Target, a leucine-rich repeat domain-containing protein from an unclassified Streptomyces (possibly just one domain of it): MSRLPPTALLATVGNGLLFALDLDGLTAHRLSEVPAHPQVTVLTLSGERPMTIDALRGWEHPYDLDLRSPTAIPPMCAALRQSPQVTSLTVRAGVSEFLGAAVVPSVTTLRLNPFGELQDLGPLPRVFPSLRALRLTPHPRGAAIDPTPLEVLPGLTVDVTGFVEVSGGKGLEVGR

Starting nanobody (VHH), numbered sequentially along the chain: EVQLVESGGGLVQAGGSLRLSCVASGIDLSKYYLAWYRQPPGNERDWVATILGDDLFYADSVKGRFTVSRDNAKNTLYLQMNSLEPEDTATYYCWDSKYYIWGQGTLVTVSS

The site on the target comprised helical residues P74, P75, S96 and E97, strand residues R92 and A93, and loop residues H29, R30, P50, M51, T52, D54, P70, T71, A72, L99, G100 and F115. Every structure and ranking below came from computation, not from an assay.

Initially, the binder's Y33 in CDR1 lay against target T71 and A72, hydrogen bonding to the T71 backbone and to E97. In CDR2, L52 touched target P50, D55 formed a salt bridge with target R30, and F57 covered target T52 and P75. In CDR3, W95 met target E97, and Y100 spanned target A93, G94, E97 and F115. Framework Y37 and W47 rested on target L99 and P74, respectively. All mutations were in the binder, and each variant was built on and compared with the template, the best design up to that point.

Y33I/F57Y ranked better than the starting design. Binder I33 gave up the tyrosine's hydrogen bonds but kept target T71 and A72 and added P50 and P70, suggesting that a branched hydrocarbon suited this proline-rich patch. Binder Y57 retained target T52 and P75. Elsewhere, binder E44, W47 and L52 picked up target L99, P75 and M51, respectively, while Y100 left target G94. Neither mutation could be credited alone, and both went into the template.

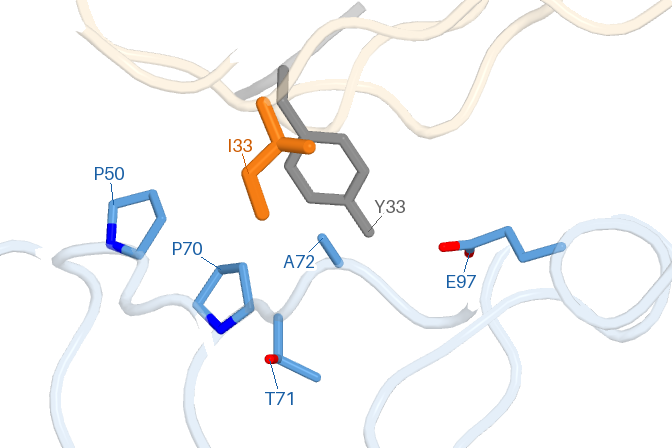
Y33I beside target P50, P70, T71, A72 and E97, with the old side chain gray, the new one orange and target residues blue. Each close-up shows one of several predicted models, with close polar atoms joined by dashes; the discussion ignores those that don't recur across predictions.

I33T/Y57R ranked far worse. No reliable binding mode emerged, so there were no new contacts to inspect. Threonine offered less nonpolar surface to the target's prolines, and arginine replaced the ring over target P75 with a flexible, charged chain; either might have been responsible.

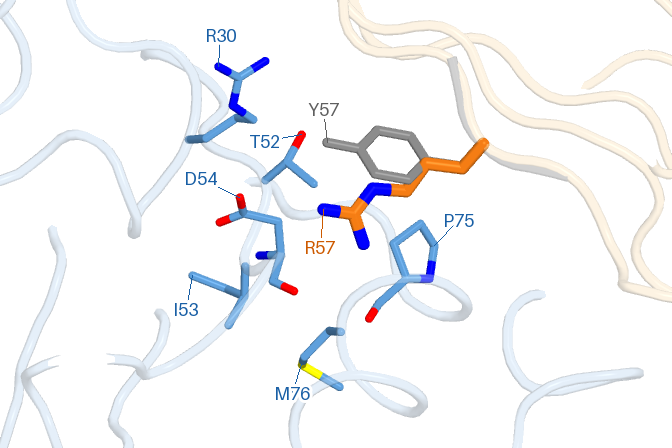
Y57R overlaid on the template's pose, with target R30, T52, I53, D54, P75 and M76.

With Y57F/Y100F, the ranking was far worse than the template's. Binder F57 still covered target T52 and P75, and F100 kept target E97 while trading F115 for A93. Binder D55 gained a hydrogen bond to target T52, but the E44 and L52 contacts with target L99 and M51 disappeared. These modest shifts did not explain so large a drop.

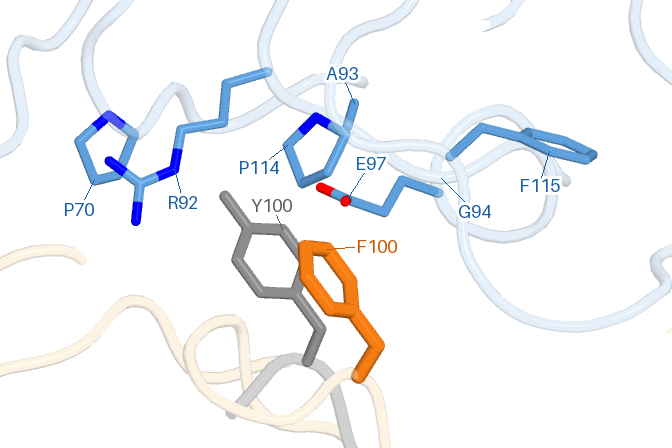
Y100F with target P70, R92, A93, G94, E97, P114 and F115.

The I33L/Y57S variant also ranked far worse, and its placement on the target was uncertain. Leucine preserved the hydrophobicity of binder position 33 but moved the branch point, while serine removed the ring at 57. A hydroxyl at 57 and a hydrocarbon at 33 were evidently not enough.

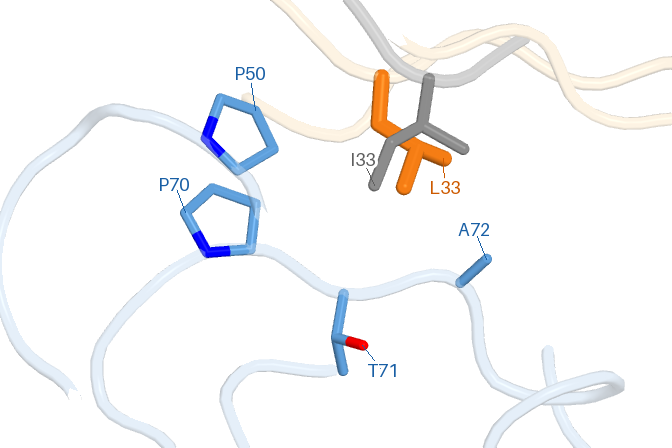
I33L with target P50, P70, T71 and A72.

I33Y/Y100F came out far worse, again without a dependable pose. It undid the isoleucine's fit against target P50 and P70 and removed the hydroxyl of binder Y100 near target E97. Since the starting design had docked with Y33, that residue was not in itself incompatible with the site.

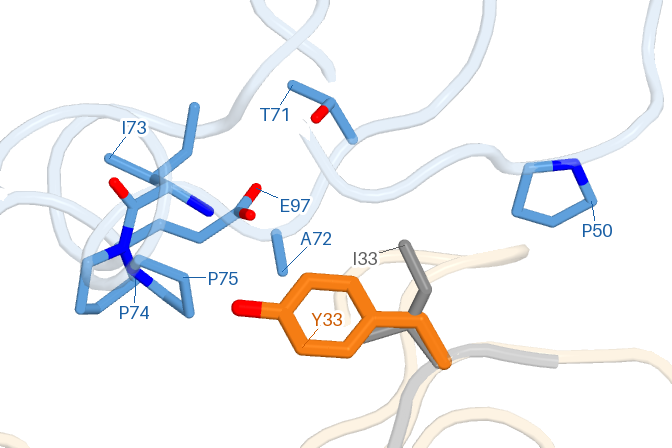
I33Y overlaid on the template's pose, with target P50, T71, A72, I73, P74, P75 and E97.

D55G/W95K ranked better. Binder G55 only grazed target R30, giving up the aspartate's salt bridge, while K95 replaced tryptophan packing with a salt bridge to target E97. Binder S97 also hydrogen bonded to that glutamate, Y100 shifted from target F115 to G94, and E44 lost target L99. Pairing the charge of target E97 plausibly helped, although glycine might also have eased the CDR2 turn. Both mutations were carried forward; in this template, binder D54 formed a salt bridge with target R30, and Y57 also touched target D54.

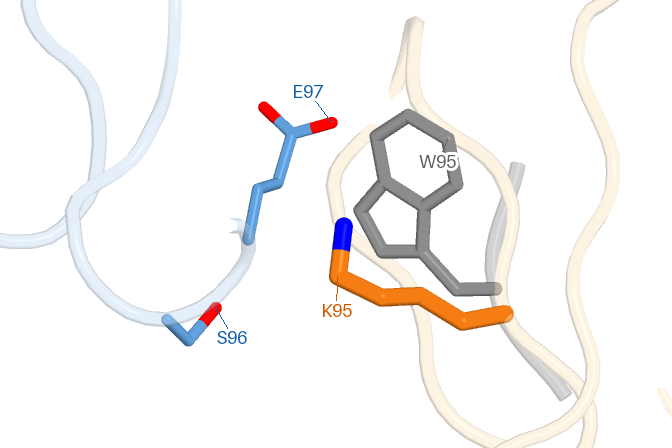
W95K with target S96 and E97.

G53L/Y57F ranked worse than this template. Binder L53 settled against target H29, which glycine had hardly reached, while F57 kept target T52 and P75 but lost D54. Binder Y100 regained target F115, and W102 hydrogen bonded to target E117. The added contacts did not compensate, perhaps because the tyrosine hydroxyl suited the acidic edge of its patch, or because the turn preferred glycine.

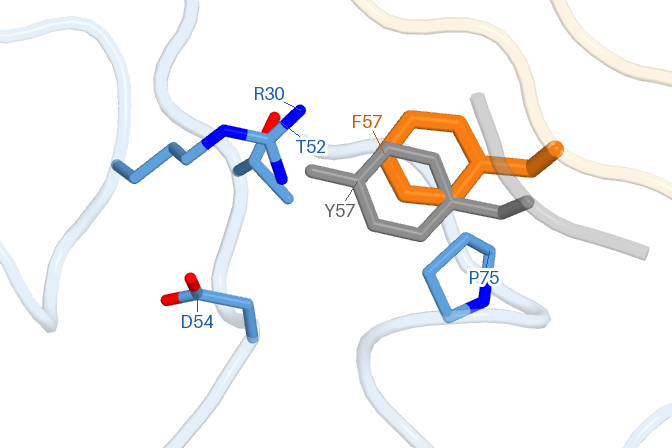
Y57F with target R30, T52, D54 and P75.

For I33V/K95N, the result was a far worse ranking. The shorter binder V33 held target T71 and A72 but fell short of P50 and P70, and neutral N95 made no lasting contact in place of the salt bridge to target E97. Binder L52 and Y57 moved toward target A72, while Y37 lost its hydrogen bond to the target E97 backbone, W47 left target P75 and L52 left target M51. Shortening both side chains appeared to have unsettled the wider interface.

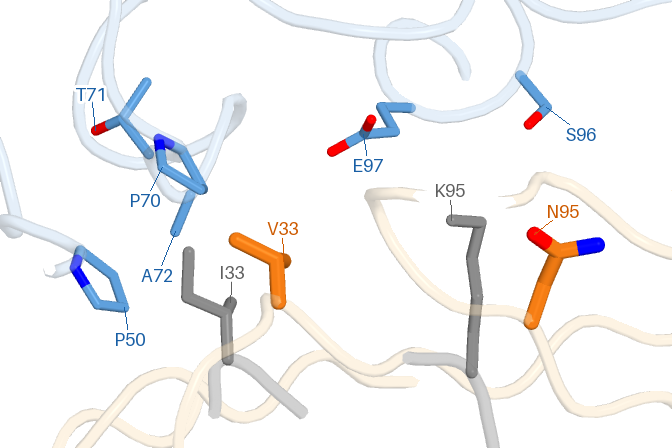
I33V/K95N with target P50, P70, T71, A72, S96 and E97.

I33D/Y57I ranked far worse and yielded no trustworthy complex. Aspartate would have put a charge against the largely nonpolar patch around target P50 and A72, probably a costly place to shed its water. Isoleucine at binder position 57 lacked both the flat ring and the hydroxyl that had faced target T52, D54 and P75.

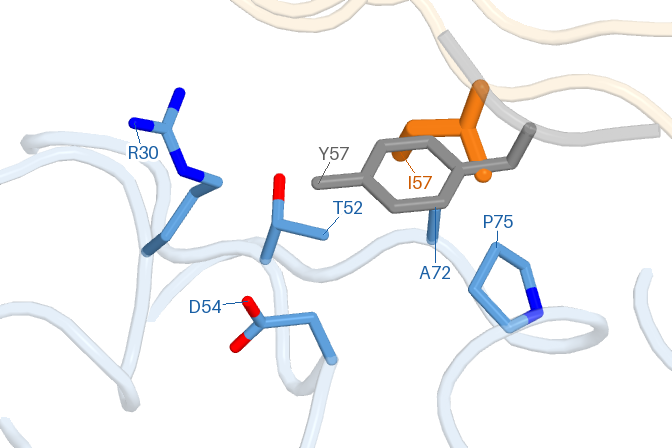
Y57I with target R30, T52, D54, A72 and P75.

D54Y/G55N fell far below the template in rank. Binder Y54 lost the salt bridge to target R30 and found no stable partner. Binder N55 hydrogen bonded to and lay against that arginine, and L52 added target T52. With no acid left at either 54 or 55, a neutral hydrogen bond seemed a poor substitute for the charge pair, though losing glycine might also have mattered.

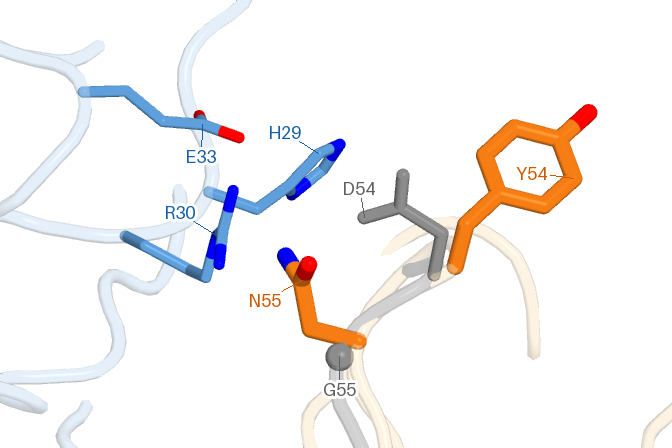
D54Y/G55N with target H29, R30 and E33.

K95W/Y100K ranked better. The restored binder W95 lay against target E97, and the salt bridge passed to K100, which also reached target F115 in place of the tyrosine's contacts with A93 and G94. Binder E44 regained target L99, while I33 lost target P70 and S97 lost its hydrogen bond. The likely advantage was that target E97 now had both an aromatic surface and a countercharge. This variant became the template.

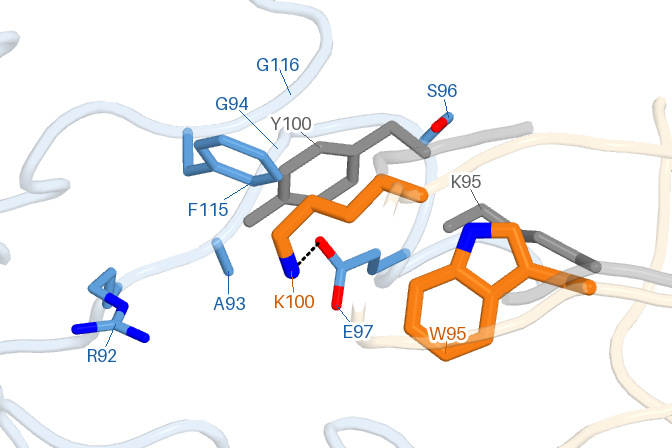
K95W/Y100K with target R92, A93, G94, S96, E97, F115 and G116.

Y57F/K100Y ranked far worse, with no well-defined pose. It removed the binder's hydroxyl near target D54 and the lysine paired with target E97. An earlier template had docked with W95 and Y100 together, so the missing lysine was unlikely to be the whole explanation.

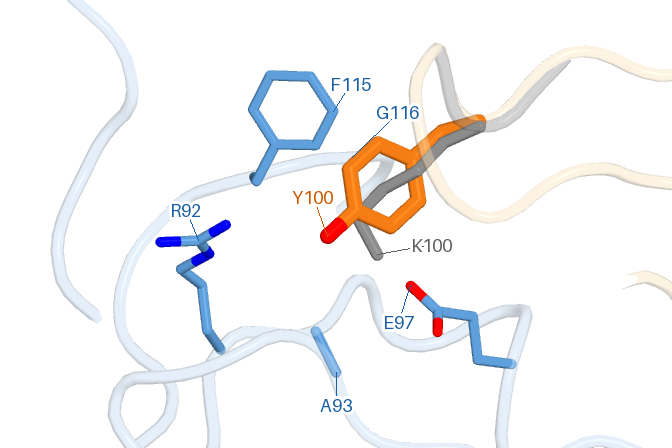
K100Y overlaid on the template's pose, with target R92, A93, E97, F115 and G116.

The ranking of L52S/Y57S was far worse. Binder S52 made a hydrogen bond to target T52 but surrendered the leucine's contacts with H29, P50 and M51, and S57 retained only target P75. The small polar side chains probably left too much of this surface uncovered.

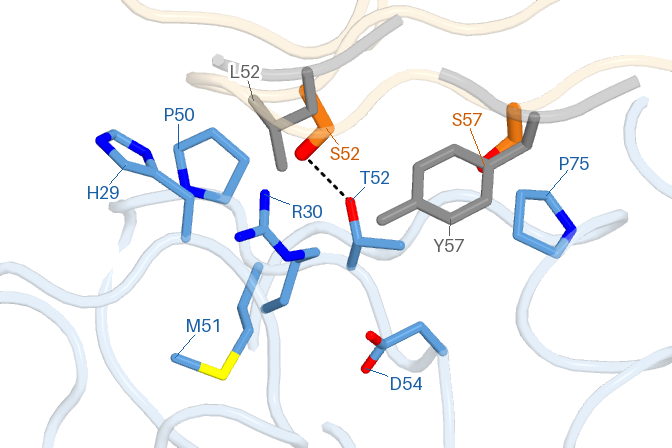
L52S/Y57S with target H29, R30, P50, M51, T52, D54 and P75.

K31R/L52M ranked worse. In CDR1, binder R31 only brushed target P50, as the lysine had. Binder M52 kept target H29, P50 and M51 and added T52, while K100 lost target F115. That loss or methionine's greater flexibility might have counted, but the contacts gave no clear cause.

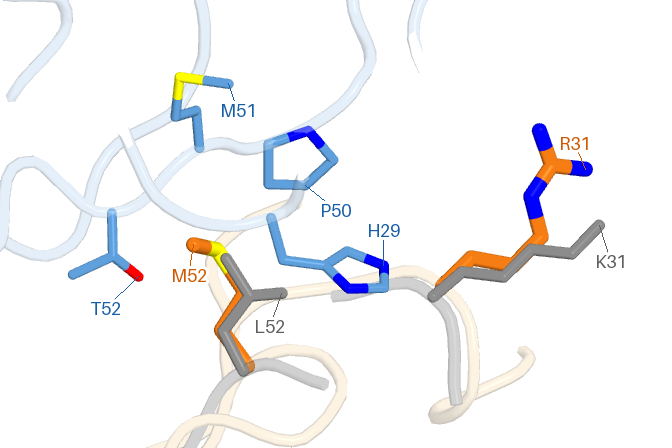
K31R/L52M with target H29, P50, M51 and T52.

G55P/K100P ranked far worse, and the binder could not be placed reliably. Proline at binder position 100 could neither pair with target E97 nor extend toward F115 as lysine had, and the two prolines might also have distorted CDR2 and CDR3.

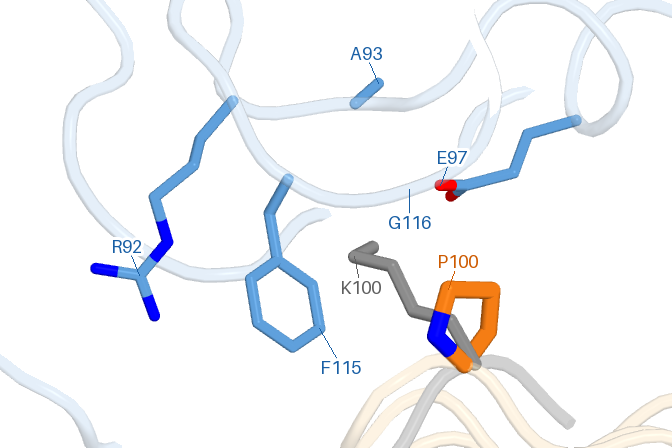
K100P overlaid on the template's pose, with target R92, A93, E97, F115 and G116.

The best design overall was the K95W/Y100K variant, which differed from the start by Y33I/D55G/F57Y/Y100K. It ranked far better than the start and had a confidently predicted interface.

Final sequence: EVQLVESGGGLVQAGGSLRLSCVASGIDLSKYILAWYRQPPGNERDWVATILGDGLYYADSVKGRFTVSRDNAKNTLYLQMNSLEPEDTATYYCWDSKYKIWGQGTLVTVSS

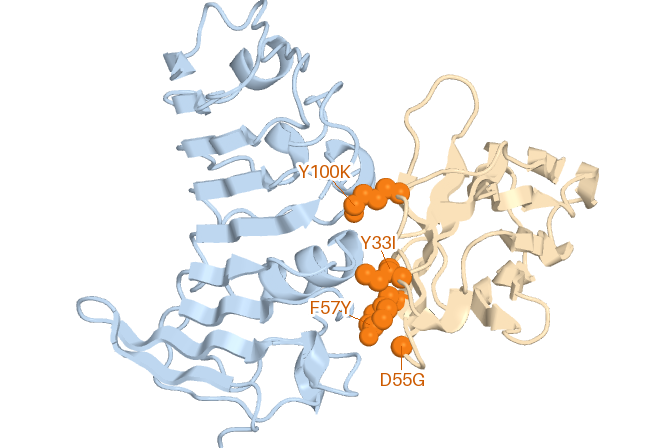
The whole final complex, with the target pale blue, the binder pale orange and side chains that differ from the start as orange spheres.

Mutations always came in pairs, so preferences at single positions remained inferences. For this target, the predictions favored nonpolar coverage of the proline-rich surface: binder I33 against target P50, T71 and A72, binder L52 against target H29, P50 and M51, and a tyrosine at binder 57 across target T52, D54 and P75. They also favored complementary charges on either side, with binder D54, next to G55, paired with target R30, and binder K100 paired with target E97 and resting on F115, supported by W95. Binder Y37, E44, W47 and T50, never varied, completed the interface around target P74, P75, E97, L99 and G100. The changes to avoid, by these predictions, were replacing I33 or Y57 even with close relatives, shrinking L52 to a polar residue, stripping the acid that faced target R30, removing the lysine that faced target E97 without supplying another, and putting prolines at 55 and 100.